Side chains at the interface of a minibinder and a DUF6894 protein

The binder covers an exposed strand of the target, a DUF6894 domain-containing protein from Methylobacterium, along with neighbouring strands, one face of a helix and the surrounding loops. Every complex described here is a computer model, and every outcome is a prediction drawn from those models, with nothing measured.

Target sequence: MPTRLYRFHCTDGHDLVVDLRGRRVPTLALVRLHAERVALELMLHGTRLDWSAWHVEVYDADGWSVMTKAFTDVRYDRRVAHDGGDAPWR

Starting minibinder, 92 residues: MPLFDTGWRYDGFSAVRLRKTIRYRLPDGSVAVVKIYEYREDGESRYLVLVTHRKVMVPLQLEPDEEPREAARNILRDVFGIDPDEAEVEEE

Co-folded model of the target and the binder:
């Protein structure tokens, strides 16, 4: 399937984490999955403790809004979120 | 300390700090919103402009010598087909 470029910006309406690179994704189902992963990565690596007003706003290559995902709607599942590509022996 | 320093970066994402919002109310009643953000690069301030209208958002990272307000007005004209001089302007 052909991929399309999407950008996954995160905001609380005031502060912004802008996605300067973007990601090429073939389906909207995978776009939704990646939006959830972006939210999880930001919450994991950010220093903020309260993300309740944050959401991912996803835009296509032409700048059109395609979906929004609230950080509070993202559920972390360790068994699924990180596949075996990480091999952390030690 | 702010949760996001203007120099924070991760995997192509950059934390930026809002400095100004400019609202352009158009004759048709719609509003175009310009947000000017600051971030730090190599010890210098750099700017990013976001222009949003009718659920279309266009980001532009500025070169150091580009003026954010004029860059935003150019995006309104060139990308959105909006004449900023026909709008009622409110700055925050």
């Amino acid at each position: 399937m052909p991929t399309r470029l999407y950008r996954f910006h995160c905001t609380d309406g005031h502060d912004l984490v802008v996605d300067l690179r973007g990601r090429r994704v073939p389906t909207l189902a995978l776009v939704r999955l990646h939006a959830e992963r972006v939210a999880l990565e930001l919450m994991l690596h950010g220093t903020r403790l309260d993300w309740s007003a944050w959401h991912v706003e996803v835009y296509d290559a032409d700048g059109w809004s395609v979906m929004t995902k609230a950080f509070t709607d993202v559920r972390y599942d360790r068994r699924v979120a990180h596949d075996g590509g990480d091999a952390p022996w030690r | 300390m702010p949760l996001f320093d203007t120099g924070w970066r991760y995997d192509g994402f950059s934390a930026v700090r809002l400095r100004k919002t400019i609202r352009y109310r158009l004759p048709d009643g719609s509003v175009a919103v310009v947000k000017i953000y600051e971030y730090r690069e190599d010890g210098e301030s750099r700017y990013l402009v976001l222009v949003t209208h009718r659920k279309v958002m266009v980001p532009l990272q500025l070169e150091p010598d580009e003026e954010p307000r004029e860059a935003a007005r150019n995006i309104l004209r060139d990308v959105f087909g909006i004449d900023p001089d026909e709008a009622e302007v409110e700055e925050e």

Each round edits the binder in the best design so far and is compared with that design.

Round 1. What does L3V+K55H do to the starting design? Result: The pair is expected to make no real difference and is not kept. Both positions lie in binder loops. The shorter valine retains the backbone hydrogen bond to target T47 and the contact with W51, while its other packing shifts from T47 to R48 and W54. Histidine bonds to the backbone of target S65 just as lysine does, through main-chain atoms that both share.

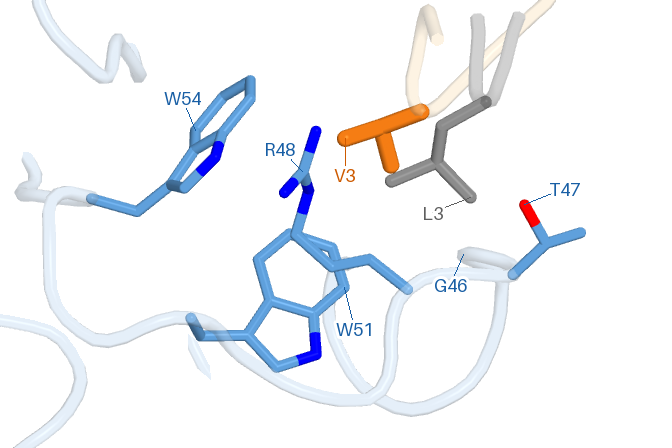
L3V beside target T47, R48, W51 and W54, with the old side chain in gray, the new one in orange and target residues in blue. Throughout, dashed lines are the polar contacts of just the one model drawn; the text goes by what most predictions agree on, which may be fewer bonds.

Round 2. How does F13A, in the binder's first strand, fare? Result: It is expected to hurt. The phenylalanine ring lies against target F8, V17, D19 and V38, a largely nonpolar patch where strands meet the helix. The alanine variant cannot be placed reliably on the target, so its contacts are unknown, but a methyl group would probably leave much of this patch uncovered.

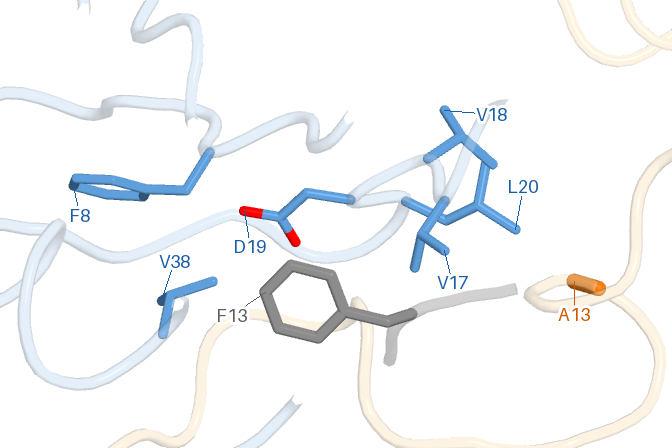
F13A, overlaid on the earlier design's pose, among target F8, V17, D19 and V38.

Round 3. What follows from D11E+S14D? Result: Together they are expected to hurt. Binder D11, in a loop, makes a salt bridge and a backbone hydrogen bond with target R21, while binder S14, in the first strand, pairs with the backbone of target V18. The variant has no dependable modelled position. A longer acid might fit less well, or a new charge beside target V18 and L20 might be costly to bury, but neither edit is tested alone.

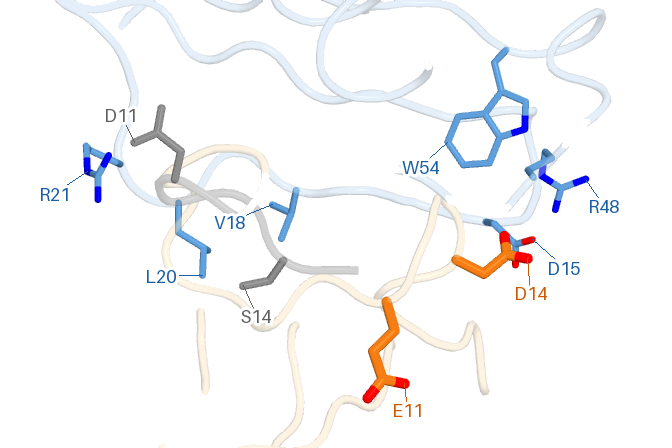
D11E+S14D, overlaid on the earlier design's pose, near target V18, L20 and R21.

Round 4. What about A15L in the first strand? Result: Predicted binding stays about level, and alanine remains. Like alanine, leucine only grazes target L16 and V17, so its extra carbons seem to find little to cover. Elsewhere, binder Y10 trades its hydrogen bond to target E41 for contact with V38.

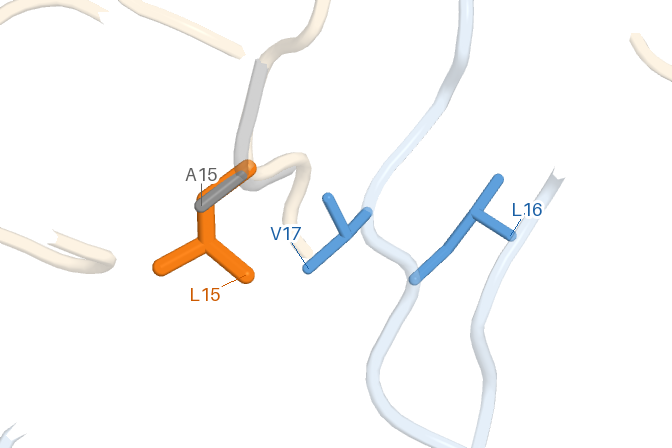
A15L next to target L16 and V17.

Round 5. How does F13D compare? Result: This edit is expected to hurt, and the model settles on no trustworthy arrangement. A short, charged side chain replaces the ring that covers target F8, V17 and V38. Aspartate is a poor match for such nonpolar groups and may also be repelled by target D19.

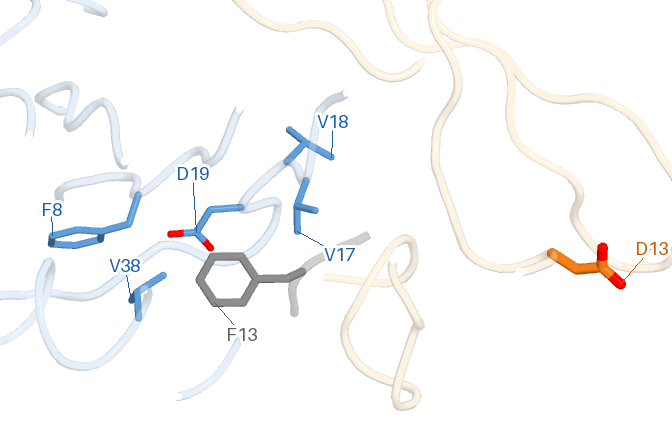
F13D, overlaid on the earlier design's pose, with target F8, V17, D19 and V38.

Round 6. What happens with F13Y? Result: No appreciable change is expected, so phenylalanine stays. Tyrosine still rests against target V17, D19 and V38, although the contact with F8 drops out. Set beside the alanine and aspartate variants, this suggests that the aromatic ring is what matters and that an added hydroxyl is tolerated.

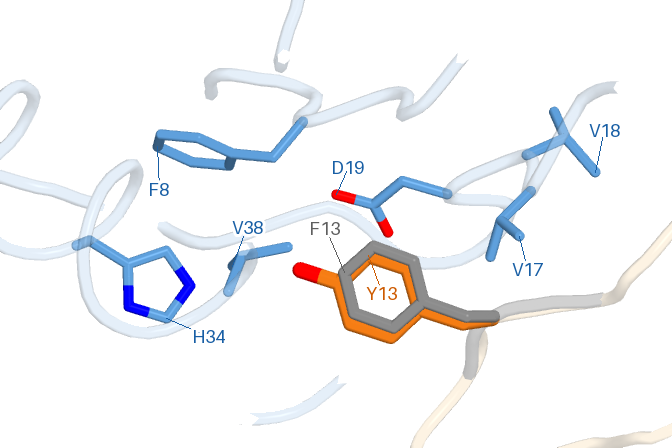
F13Y amid target F8, V17, D19, H34 and V38.

Round 7. What is the effect of S14I? Result: It is expected to help greatly and is carried forward. Serine offers only a backbone hydrogen bond with target V18. Isoleucine preserves that bond and also lays its side chain against target L20. Burying these nonpolar groups together is a likely source of the gain, and isoleucine's branch near the backbone also suits a strand.

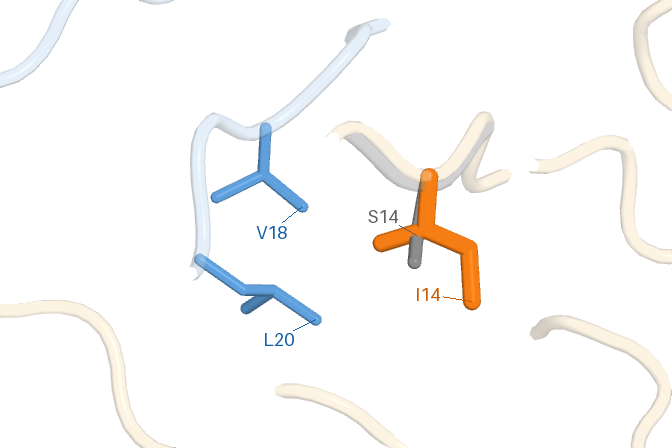
S14I alongside target V18 and L20.

Round 8. How does the design respond to F13P? Result: Proline is expected to hurt severely. The ring that meets target F8, V17, D19 and V38 is gone, and the binder's placement becomes uncertain. Proline also lacks an amide hydrogen and restricts the backbone, which could disturb the flanking bonds from binder G12 and I14 to target L20 and V18.

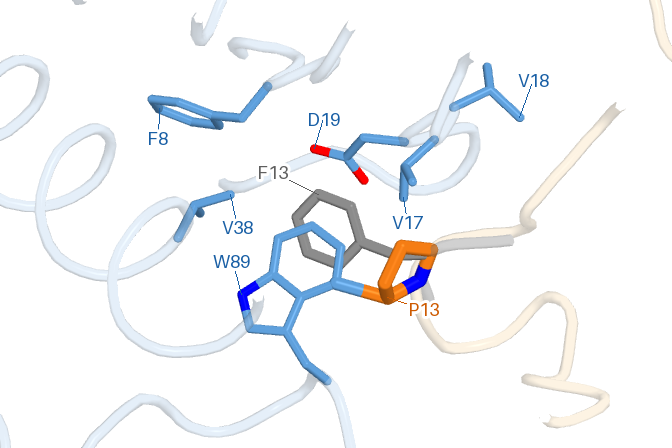
F13P with target F8, V17, D19 and V38.

Round 9. What comes of L50T, in the binder's third strand? Result: The edit is expected to help, and it joins S14I in the best design so far. Leucine and threonine both make only glancing contact with target L16, so the local contacts do not explain the gain. A salt bridge appears between binder R17 and target D15, and strand-friendly threonine may act indirectly through the binder's sheet.

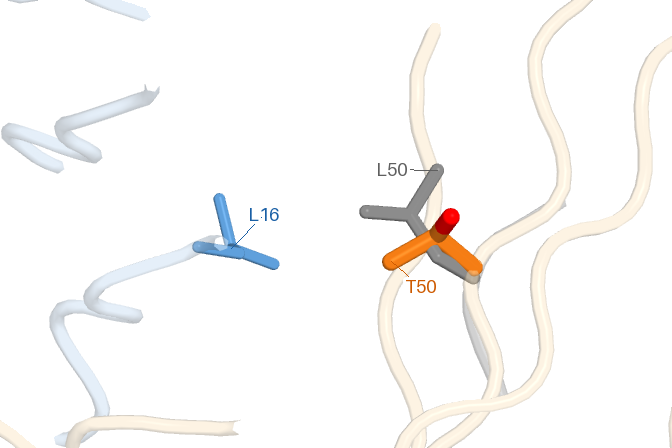
L50T near target L16.

Round 10. What does I14S do with T50 in place? Result: Returning to serine is expected to hurt a great deal. The backbone bond with target V18 survives, but the packing against target L20 disappears. This mirrors round 7 and points again to the side chain as the source of isoleucine's advantage.

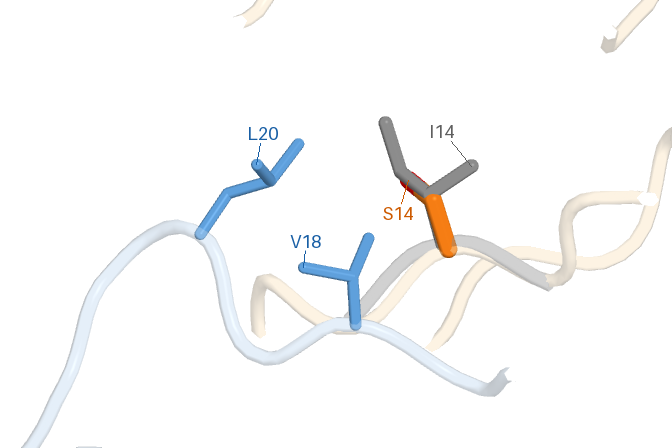
I14S beside target V18 and L20.

Round 11. And I14G? Result: Glycine, too, is expected to hurt badly. It pairs with the backbone of target V18 but has no side chain to reach L20, and its flexibility may loosen the strand. Farther away, binder F4 loses contact with target W51.

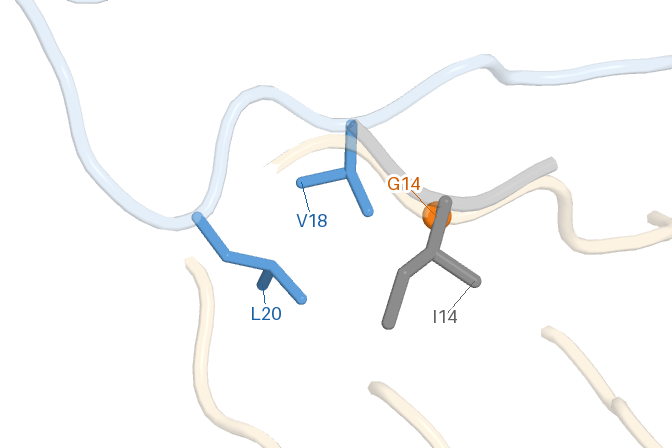
I14G across from target V18 and L20.

Round 12. Where does Y10R+M57Q leave the design? Result: The expected effect is neutral, and neither edit is kept. In the binder loop, arginine stays against target H45 and hydrogen bonds to it, replacing tyrosine's bond to E41. In the fourth strand, glutamine gives up methionine's contact with target H9, keeps the packing on Y59 and the backbone bond with G63, and adds a hydrogen bond to Y59. The salt bridge from binder D11 to target R21 is also lost. The gains and losses may roughly cancel.

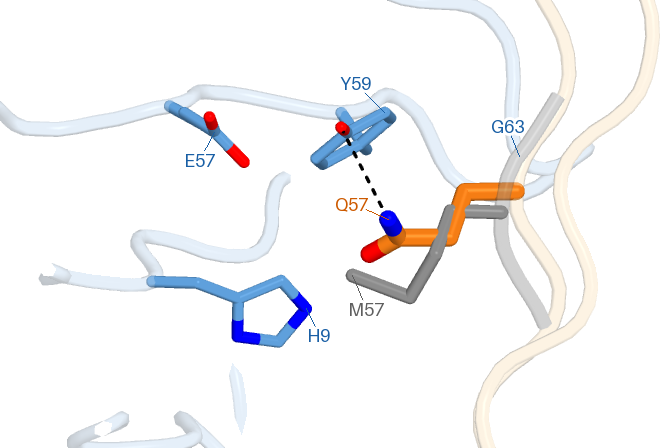
M57Q with target H9, E57, Y59 and G63.

Round 13. How does Y37R, in the second strand, turn out? Result: It is expected to hurt. Arginine touches target L16 as tyrosine does and adds a hydrogen bond to the backbone of target H14. However, binder R17 loses its salt bridge to target D15, and binder F4 parts from target L42. The new bond apparently cannot offset these losses, and a rigid ring may cover leucine better than a flexible, charged chain.

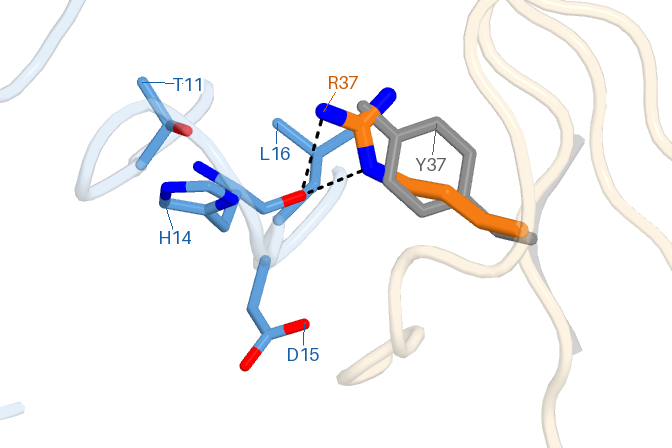
Y37R near target T11, H14, D15 and L16.

Round 14. What do the loop edits P2S+D11G bring? Result: They are expected to help, and both are carried forward. Serine brushes target L49, whereas proline has no consistent contact. Glycine keeps the backbone hydrogen bond to target R21 but gives up aspartate's salt bridge. Binder L3 gains target L49, and binder F4 exchanges target L42 and W51 for D15. Freer loops may settle more comfortably on the surface, though the benefit cannot be assigned to either edit.

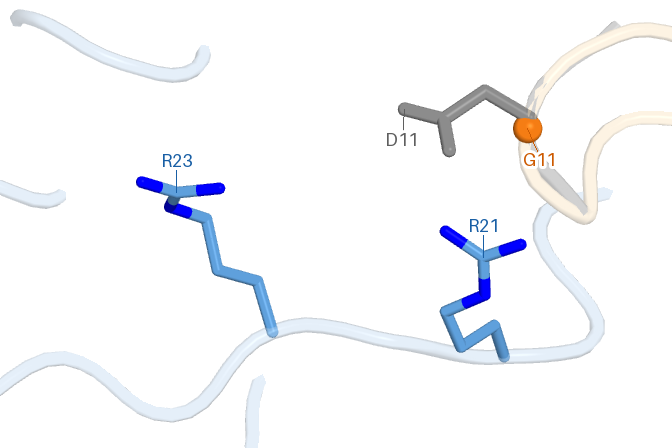
D11G beside target R21 and R23.

Round 15. What happens with G12L+F13L, where the loop enters the first strand? Result: The combination is expected to hurt sharply. Binder L12 leans on target R21 but lacks glycine's backbone bond with target L20, and binder G11 loses its own bond to R21. Binder L13 reaches target V17 and D19 but misses F8 and V38, which the ring covers. Disrupted backbone pairing, poorer coverage or both could be responsible.

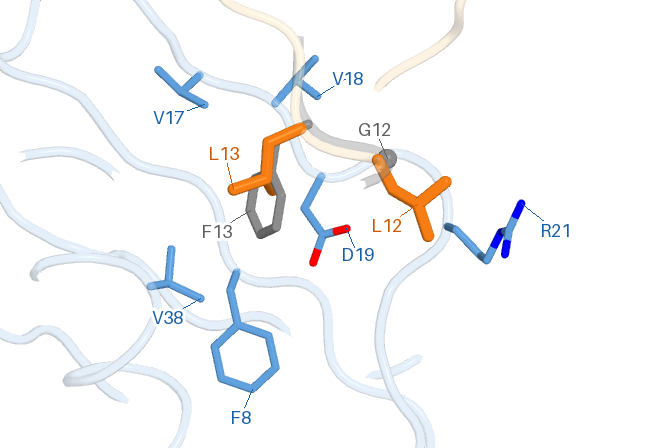
G12L+F13L among target F8, V17, D19, R21 and V38.

Round 16. How does L18F+M57F compare? Result: Little change is expected, and the pair is set aside. In the first strand, binder F18 repeats leucine's contact with target H14 and its backbone bond to D15. Binder F57, like methionine, lies against target H9 and Y59 and pairs with the backbone of G63. The rings seem to do much the same job as the side chains they replace.

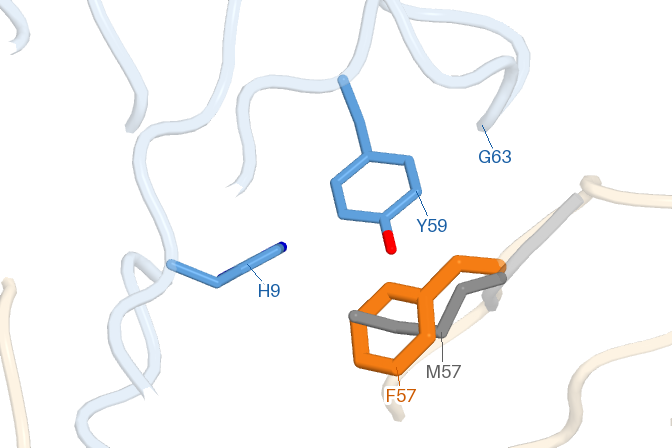
M57F next to target H9, Y59 and G63.

Round 17. What is the outcome of I14W+A15L? Result: These edits are expected to hurt. Tryptophan retains isoleucine's bond with target V18 and contact with L20, while leucine meets target D15 where alanine only skims L16 and V17. Binder L18 gains a backbone bond with target H14, but binder L3 loses target L49 and W51, and binder F4 loses target D15. Since A15L alone is neutral in round 4, tryptophan's bulk is the likelier cause, although that comparison uses an earlier design.

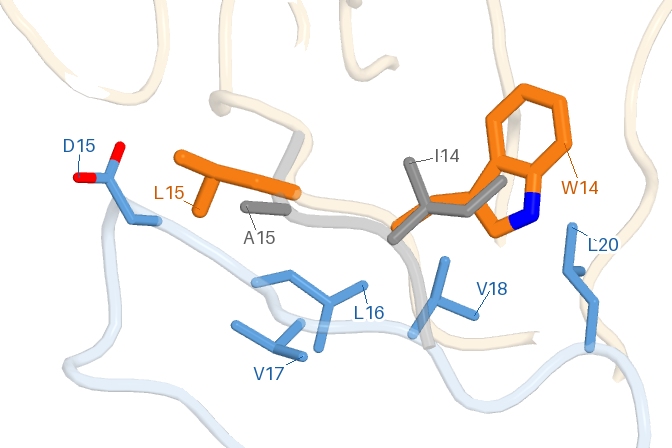
I14W+A15L along target D15, L16, V17, V18 and L20.

Round 18. What does V56T do in the fourth strand? Result: It is expected to leave binding much as it is, and valine stays. Threonine has a similar shape with a hydroxyl in place of a methyl, and it keeps the contact with target G63 while losing W64. Binder F4 also sheds contacts as binder L3 and W8 gain others, so the changes may balance.

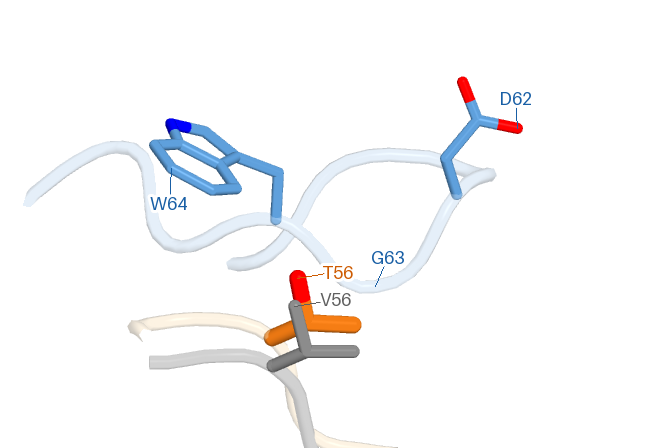
V56T beside target D62, G63 and W64.

The best design overall comes from round 14. It carries P2S+D11G+S14I+L50T, is predicted to be far better than the start, and has a confidently modelled interface.

Final sequence: MSLFDTGWRYGGFIAVRLRKTIRYRLPDGSVAVVKIYEYREDGESRYLVTVTHRKVMVPLQLEPDEEPREAARNILRDVFGIDPDEAEVEEE

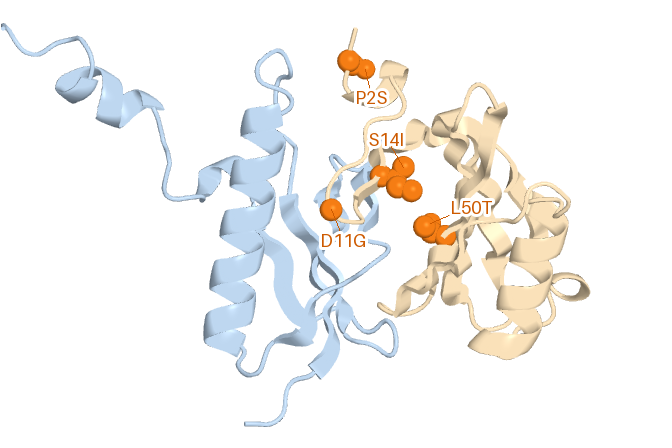
The whole final complex, with the target in pale blue, the binder in pale orange and side chains that differ from the start as orange spheres.

What does this target want from a binder? The predictions favor backbone pairing along its exposed strand, with binder G12, I14 and V16 bonding to target L20, V18 and L16. Binder position 13 calls for an aromatic ring, phenylalanine or tyrosine, over the patch around target V17 and V38. Position 14 does best with a branched, nonpolar side chain, isoleucine among those tried, against target L20.

Around this core, the models favor binder Y37 on target L16, threonine at binder position 50, and binder S2 and G11 as a pair. Binder L3, F4, W8 and Y10 cover the target's helix and nearby surface, while binder K55 and M57 add backbone bonds to target S65 and G63. Binder positions 3, 10, 15, 18 and 55 to 57 accept the replacements tried, some only tested in pairs, without clear gain.

The predictions argue against alanine, aspartate or proline at binder position 13, serine or glycine at 14, and arginine at 37, as well as the pairs D11E+S14D, G12L+F13L and I14W+A15L. Overall, they favor intact strand pairing and well-fitted nonpolar contact over extra bulk or an added hydrogen bond.